Student: This site offers a binder exposed backbone along strands and loops, with greasy side chains lying close to charged ones. How does a small protein cover the grease without leaving polar groups short of partners?

Tutor: That is the problem for this 89-residue minibinder. Its target is an SMP-30/Gluconolaconase/LRE-like region-containing protein from Actinomycetes, possibly just one domain of it. All the structures and binding effects we discuss are computed, not measured.

Student: The target sequence is: MPTNGTDLEAPEPGTGRSRPVRLNEPSGLRGANGIAFGPDGLLYVAQFLTGRISAVDIDSGEVELVVPPGGPLRTPDDIAFGADGTMYIADLAPGRVWRRSPNGEFDLVTDAVVAPNGITCLGDRLFVNEMRSGGRLFELFPDGGSPVLLTEG

The starting binder, our first working design, is: MSLREKIAKMSNEELLKFLKEEYEKEKEYLSQFEDKELRNALRKVSPDGKVYYFVLKDGSLYVYDAEKLGGPNKAPDDLANFIKFLAQN

Computed backbone of the complex, before any changes:
Amino acid sequence: MPTNGTDLEAPEPGTGRSRPVRLNEPSGLRGANGIAFGPDGLLYVAQFLTGRISAVDIDSGEVELVVPPGGPLRTPDDIAFGADGTMYIADLAPGRVWRRSPNGEFDLVTDAVVAPNGITCLGDRLFVNEMRSGGRLFELFPDGGSPVLLTEG
Amino acid sequence: MSLREKIAKMSNEELLKFLKEEYEKEKEYLSQFEDKELRNALRKVSPDGKVYYFVLKDGSLYVYDAEKLGGPNKAPDDLANFIKFLAQN
């Protein structure tokens, strides 16, 4: 199959339009959904369809497999990083939110969120939403405490 | 006060208002582009403070540099889940 990193047009300088640049070899991030910069400057990619997390060096396009399949993740949909480098993962199908320490250890943050979809760290606070119509938005407390409902659709 | 410090002090009501305002700014900024894929781009801020817009397509990651797009260069660290929530509802 031919590859083509020029499917999108870049704008001329100063016009408010931009050409995107393809970062990785075609299909290198198959099944990808959510992305997040890690503290190391790499762009981490949740590969929902393959149960993986990869990291992309956005300067070179080099892709590294970080979390291989066969572990606790089933359908990672999104990733967020806390200030201390902890990775938080919305694992959509099983209804789990994980944390992964910088040394690679997984701990369950909660299984009380149905189909966790997007996950975000804002300051020291952690938020997750549910993927369904009428889905809820929660604040999470990885060190203890039940999720707190902020709003619903 | 840093954005991180401001967010830490916000009540849930203040936070939702702030995120809705940021979402509307982002939506307005992206509406100036004809490219439908850019309208659904994932906005991310690197550790050095640069803003990028990424598009996932056919197993490949594409990037737009916000400075070259002429838009805002500074934003909250990550709005992805709230944007998904707002678009969903």
């Amino acid at each position: 199959m031919p590859t083509n990193g020029t499917d999108l047009e870049a704008p001329e300088p100063g016009t408010g339009r931009s050409r995107p640049v393809r970062l990785n070899e075609p299909s290198g991030l198959r099944g990808a959904n959510g992305i997040a910069f890690g503290p190391d400057g790499l762009l981490y990619v949740a590969q929902f369809l393959t149960g993986r997390i990869s990291a992309v060096d956005i300067d070179s396009g080099e892709v590294e497999l970080v979390v291989p399949p066969g572990g606790p993740l089933r359908t990672p949909d999104d990733i967020a990083f806390g200030a201390d480098g902890t990775m938080y993962i919305a694992d959509l199908a099983p209804g789990r939110v994980w944390r992964r320490s910088p040394n690679g250890e997984f701990d369950l943050v909660t299984d009380a969120v149905v189909a966790p979809n997007g996950i975000t760290c804002l300051g020291d606070r952690l938020f997750v939403n549910e993927m369904r119509s009428g889905g809820r938005l929660f604040e999470l407390f990885p060190d203890g405490g039940s999720p707190v409902l902020l709003t619903e659709g | 006060m840093s954005l991180r410090e401001k967010i830490a002090k916000m009540s849930n009501e203040e936070l939702l208002k702030f995120l809705k305002e940021e979402y509307e700014k982002e939506k307005e900024y992206l509406s100036q582009f004809e490219d439908k894929e850019l309208r659904n781009a994932l906005r991310k801020v690197s550790p050095d403070g640069k803003v990028y817009y990424f598009v996932l397509k056919d197993g490949s990651l594409y990037v737009y540099d916000a400075e070259k797009l002429g838009g805002p260069n500074k934003a909250p660290d990550d709005l992805a889940n709230f944007i998904k929530f707002l678009a969903q509802n």

I'm thinking about L42F+K44Y in the binder's first strand. L42 rests on target I35, while K44 hydrogen-bonds to the I35 backbone and touches I35 and F37. Worth it?

Tutor: Probably not; binding is predicted to fall sharply, and the candidate has no reliable placement. Two aromatic rings may crowd this strand, and the lysine's hydrogen bond may be lost, but their effects can't be separated.

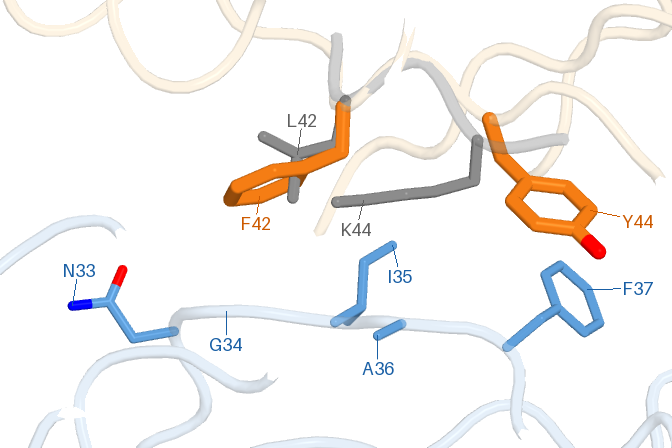
Binder L42F+K44Y beside target N33 to F37, with old side chains gray, new ones orange and target residues blue. Throughout, dashed lines are the polar contacts of just the one model drawn; the discussion ignores those that don't recur across predictions.

Student: Binder L56, in the second strand, contacts target A32 and N33. What do you predict for L56A?

Tutor: Probably much weaker engagement, with no dependable pose. Alanine likely leaves too little hydrocarbon to fill the space against the target or support the binder's own sheet.

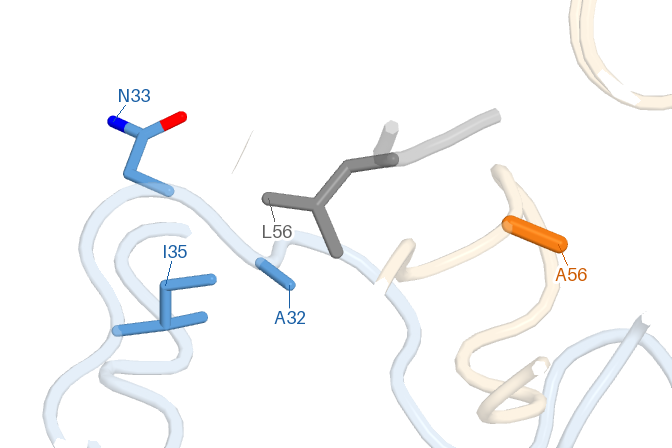
Binder L56A, overlaid on the earlier pose, near target A32, N33 and I35.

Student: Is binding better after L56V+G71K, or not? That changes the same leucine, plus a loop glycine with no steady target contact.

Tutor: Better, the prediction says, so this becomes the working design. Binder V56 keeps the contact with target A32, while K71 makes no lasting one. Valine suits strands and retains more bulk than alanine, which may help, though neither mutation can claim the gain alone.

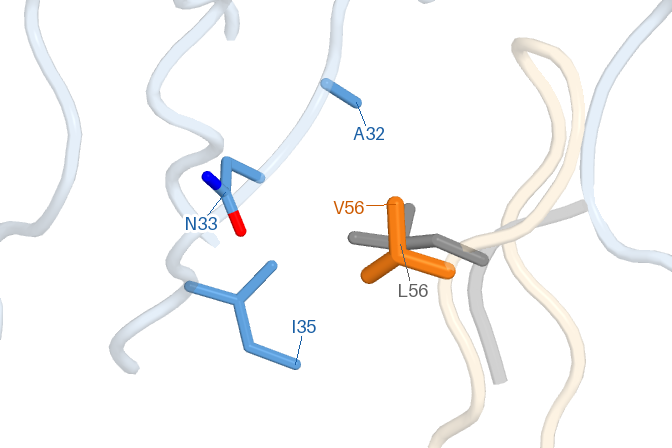
Binder L56V near target A32, N33 and I35.

Student: In the third strand, binder L61 pairs backbones with target L23, hydrogen-bonds to N24 and touches L23 and L43. Binder Y62 lies against target P20 and R22. Does L61R+Y62F improve on the working design?

Tutor: No, it's predicted to be a large step backward. The pose shifts: R61 keeps the L23 pairing and bonds to the target's N33 backbone, but loses N24 and L43, while F62 retains only P20. The salt bridge from binder E34 to target R17 also goes. A charge among leucines is a plausible culprit.

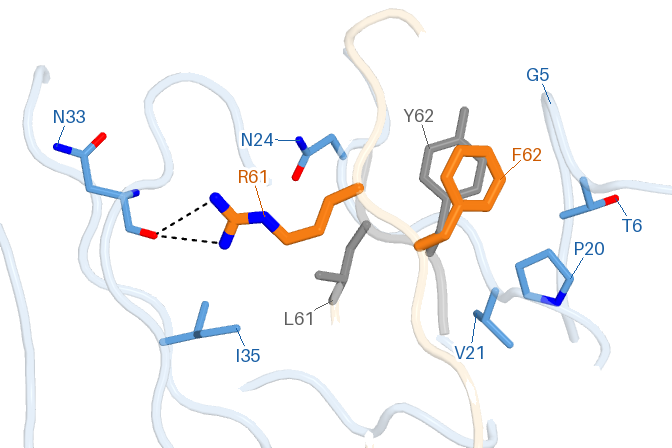
Binder L61R+Y62F, with the old binder overlaid on the new pose, near target P20, V21, N24, N33 and I35.

Student: Binder S46, in the first strand, sits against target F37. Is S46I worth making?

Tutor: Probably not; binding is expected to drop. The binder moves, leaving I46 just grazing target I58. Some contacts form elsewhere, but binder K44 loses its hold on target I35, and binder P47 leaves F37. The branched side chain may not fit where serine does.

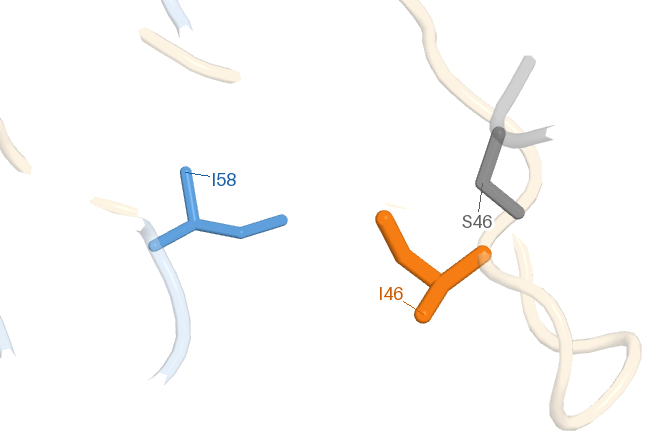
Binder S46I near target I58, with the old binder overlaid on the new pose.

Student: Binder F33, in a loop, only brushes target G16. Predict what F33V does to engagement.

Tutor: It probably weakens. V33 has no stable contact, the binder's E34 loses its salt bridge to target R17, and binder F82 replaces L19 against target L122. Perhaps the ring helps position its surroundings.

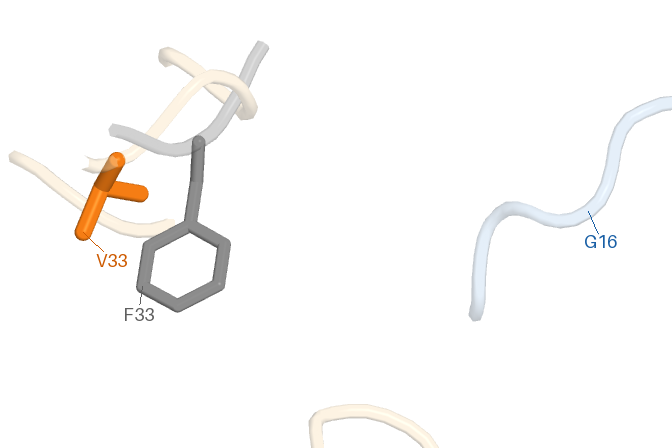
Binder F33V near target G16.

Student: Is binding better after D35S+V56N+L61E+D78G? Binder D35 skims target S18 and P20, V56 touches A32, L61 holds L23, N24 and L43, and D78 rests on T120.

Tutor: No, it's predicted to be far worse, with no trustworthy pose. I suspect the polar replacements at 56 and 61, since burying an amide or carboxylate without partners is costly. The combination doesn't isolate any cause.

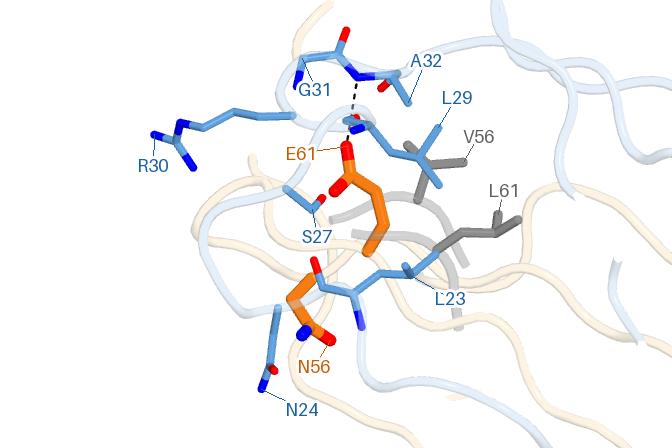
Binder L61E and V56N near target L23, N24, S27 and L29 to A32.

Student: Would K44M+V56N be an improvement? Binder K44 has that hydrogen bond to target I35 and lies along F37; V56 contacts target A32.

Tutor: No, the modelled loss is large, and the binder finds no convincing position. Methionine mimics lysine's hydrocarbon stem but lacks its hydrogen-bond donor, while asparagine again makes 56 polar. Either could be responsible.

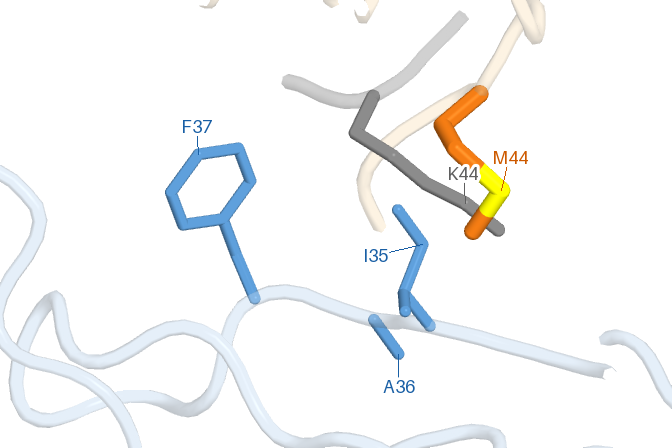
Binder K44M beside target I35, A36 and F37.

Student: I'm considering L69K+D78W in the binder's loops. L69 lightly meets target G16 and S18, and D78 contacts T120. Worth it?

Tutor: Probably not; predicted binding falls steeply, and the pose is uncertain. Tryptophan may be too big beside target T120, or the loop may need its leucine.

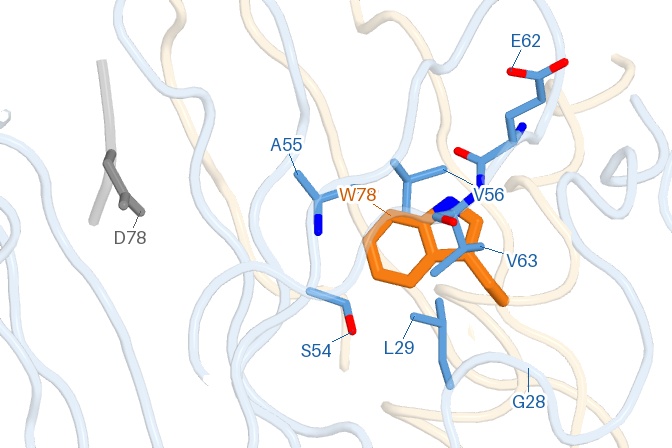
Binder D78W, overlaid on the earlier pose, with target G28, L29, S54 to V56, E62 and V63.

Student: What should L19R+S60Q+L61Y+N81D do? Binder L19 touches target L122, S60 touches R22, L61 pairs with L23, and N81 lies against I119.

Tutor: Engagement is probably much weaker, and no pose is credible. The candidate puts charges beside two greasy target residues and a bulky ring into the paired strand, so there are several possible causes.

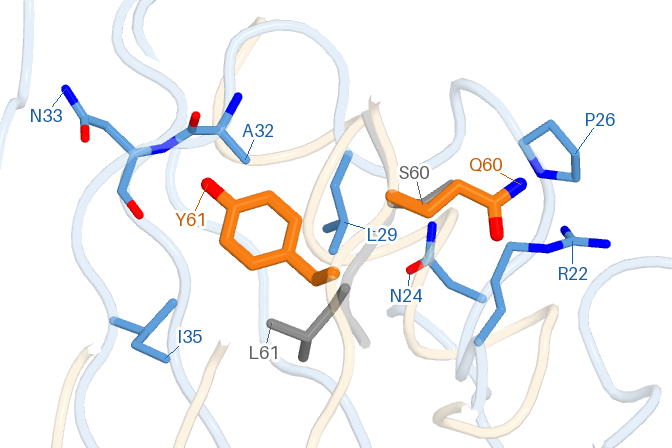
Binder L61Y and S60Q, overlaid on the earlier pose, near target R22, N24, P26, L29, A32, N33 and I35.

Student: Back to binder L42, which leans on target I35. Is binding better after L42Q, or not?

Tutor: Better, yes, as computed, and Q42 joins the working design. It still touches target I35 and adds a hydrogen bond to the N33 backbone. Glutamine's stem seems to preserve the packing while its amide satisfies a polar group that leucine cannot.

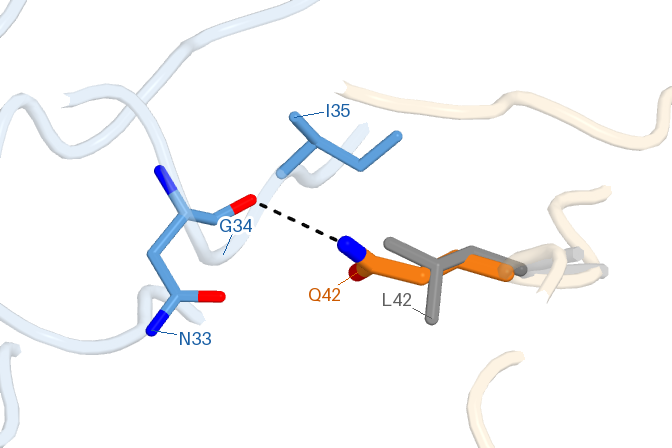
Binder L42Q beside target N33, G34 and I35.

Student: Binder L16, in the second helix, covers target L150 and T151, and E34 forms the salt bridge with target R17. Is L16K+E34R an improvement?

Tutor: No, a predicted step backward. K16 trades its packing for a hydrogen bond to the target's L150 backbone, and R34 has no steady partner. Lost hydrophobic cover and a reversed charge could both contribute.

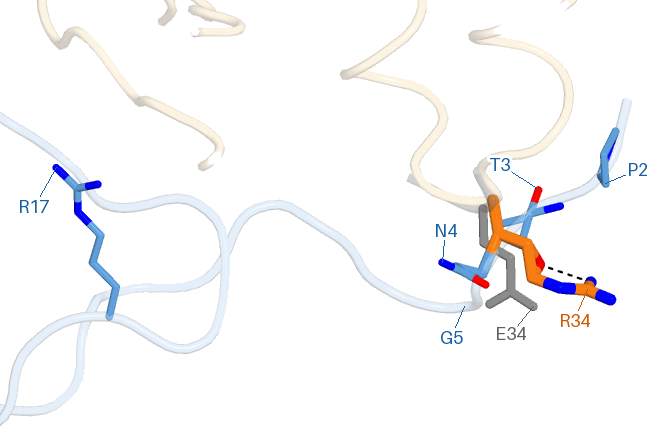
Binder E34R with target P2 to G5 and R17.

Student: How about V63I+L69D? Binder V63 pairs backbones with target V21 and touches L23, while L69 sits against target S18.

Tutor: Probably not worth it; binding is predicted to decline. Yet I63 adds side-chain contact with target V21, and D69 hydrogen-bonds to S18. Farther away, binder Q88 loses its bond to the target's R132 backbone. The local contacts don't explain the decline.

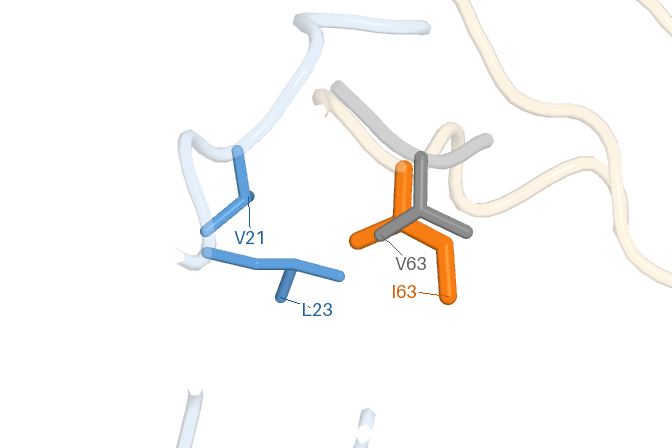
Binder V63I beside target V21 and L23.

Student: Predict the consequence of N12D+L15K+L79F+N81F. Binder N12 touches target L150, L15 touches F127, and L79 grazes L122. Binder N81 meets target G118 and hydrogen-bonds to T120.

Tutor: Probably far weaker engagement. F81 spreads across a patch including target F127 and L137, and D12 forms a salt bridge with target R125. But K15 brings a positive charge near that arginine, F79 has no steady contact, and the backbones of binder I7 and M10 let go of R125. Repulsion and lost hydrogen bonds may outweigh the added packing.

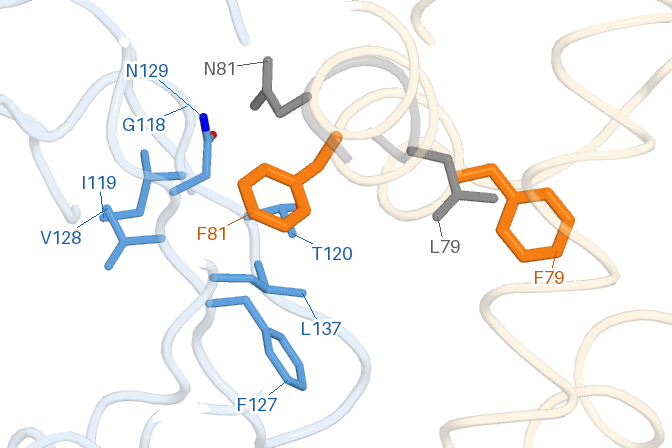
Binder N81F and L79F near target G118 to T120, F127 to N129 and L137.

Student: Is binding better after N12R+Y62V+V63R+D78G? Binder N12 contacts target L150, Y62 contacts R22, V63 pairs with V21 and touches L23, and D78 rests on T120.

Tutor: Better, by the prediction, and all four mutations enter the working design. R12 reaches target V148 as well as L150, and V62 touches P20 and R22. R63 keeps the strand pairing, lies along target V21, L23 and I58, and hydrogen-bonds to the I58 backbone. G78 bonds to target T120 through its own backbone, although binder L61 loses I35 and L43. Arginine's long stem and polar tip may suit this mixed surface, but the credit belongs to the set.

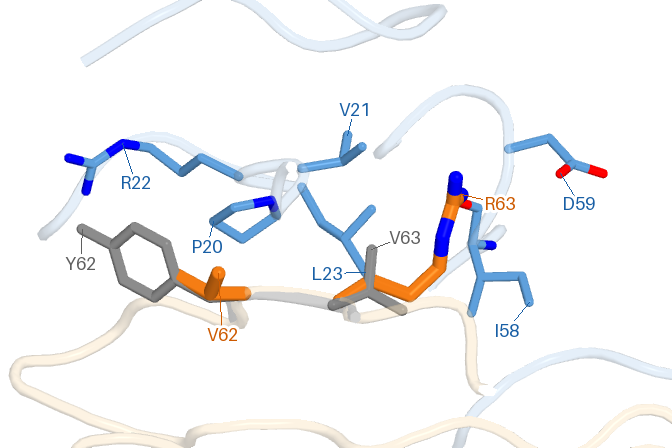
Binder V63R and Y62V near target P20 to L23, I58 and D59.

Student: Neither binder R39, in the third helix, nor A41, in a loop, has a steady target contact. Does R39K+A41V beat the working design?

Tutor: No, it's predicted to bind less well. Neither new residue engages the target either. Binder G59 gains a backbone bond to target G28, but binder V56 loses N33 and R63 stops packing against V21 and I58. The effect is presumably indirect.

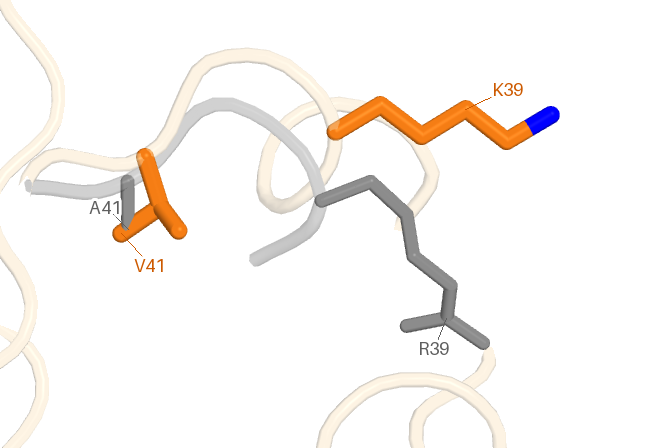
Binder R39K+A41V, with no target residue close enough to draw.

Student: Binder E67 is another loop residue without a lasting target contact. Is E67D worth it?

Tutor: Not for binding; essentially no change is expected, so E67 stays. Aspartate keeps the charge and likewise stays clear of the target.

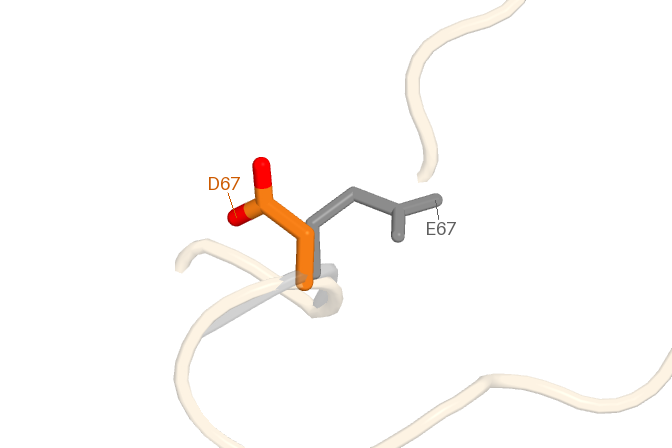
Binder E67D, with no target residue close enough to draw.

Student: Binder L69 now makes only slight contact with target S18. What do you predict for L69D by itself?

Tutor: Probably much weaker engagement. D69 just skims target P11, and despite some new contacts elsewhere, binder R63 loses its packing against target V21 and I58. Leucine may help organize the binder around this loop, which would also fit the losses in both earlier candidates that put a charge here.

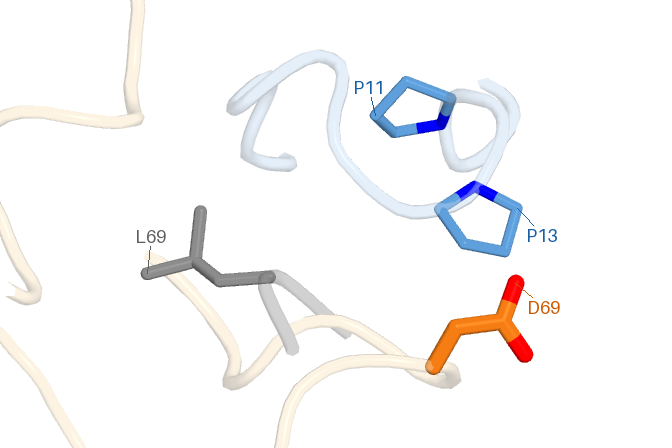
Binder L69D near target P11 and P13, with the old binder overlaid on the new pose.

Student: Which design comes out best overall?

Tutor: The one carrying N12R+L42Q+L56V+Y62V+V63R+G71K+D78G. It is predicted to bind far better than the start, with a confidently modelled interface. Its sequence is: MSLREKIAKMSREELLKFLKEEYEKEKEYLSQFEDKELRNAQRKVSPDGKVYYFVVKDGSLVRYDAEKLGKPNKAPDGLANFIKFLAQN

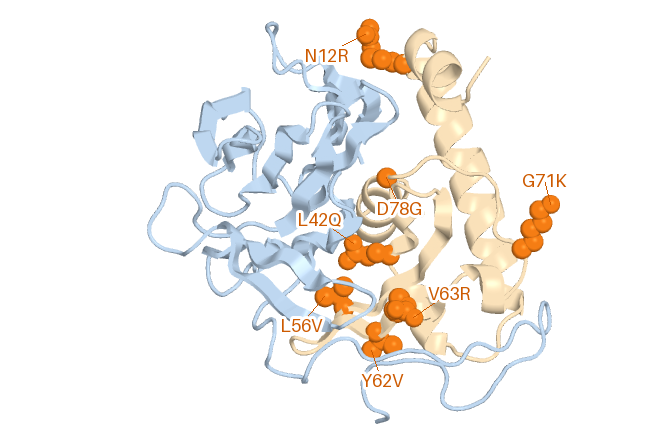
The final complex, with the target pale blue, the binder pale orange and side chains that differ from the start as orange spheres.

Student: So what does this target want from a binder?

Tutor: The predictions favor a sheet that pairs with target V21 and L23 through the backbones of binder 63 and 61, with leucine at 61 and arginine at 63 reaching target I58. Around target I35 and F37, they favor an aromatic F54, a compact hydrophobic V56, a small S46, and Q42 and K44, whose stems pack while their tips bond to target backbone.

On the helical side, the favored design lays binder I7, L15, L16, L19, F82 and F85 over target L122, F127, L137, L150 and T151. It keeps backbone bonds to target R125 and T120, with a polar N81 near the latter. Some of these residues are never varied, and others change only in combination, so their individual importance is less certain.

The predictions argue against alanine at binder 56, isoleucine at 46 and, more tentatively, polar groups at 56 or charges at 15, 16 and 61. They also favor keeping F33 and L69, whose replacement costs predicted binding even though they make little contact with the target.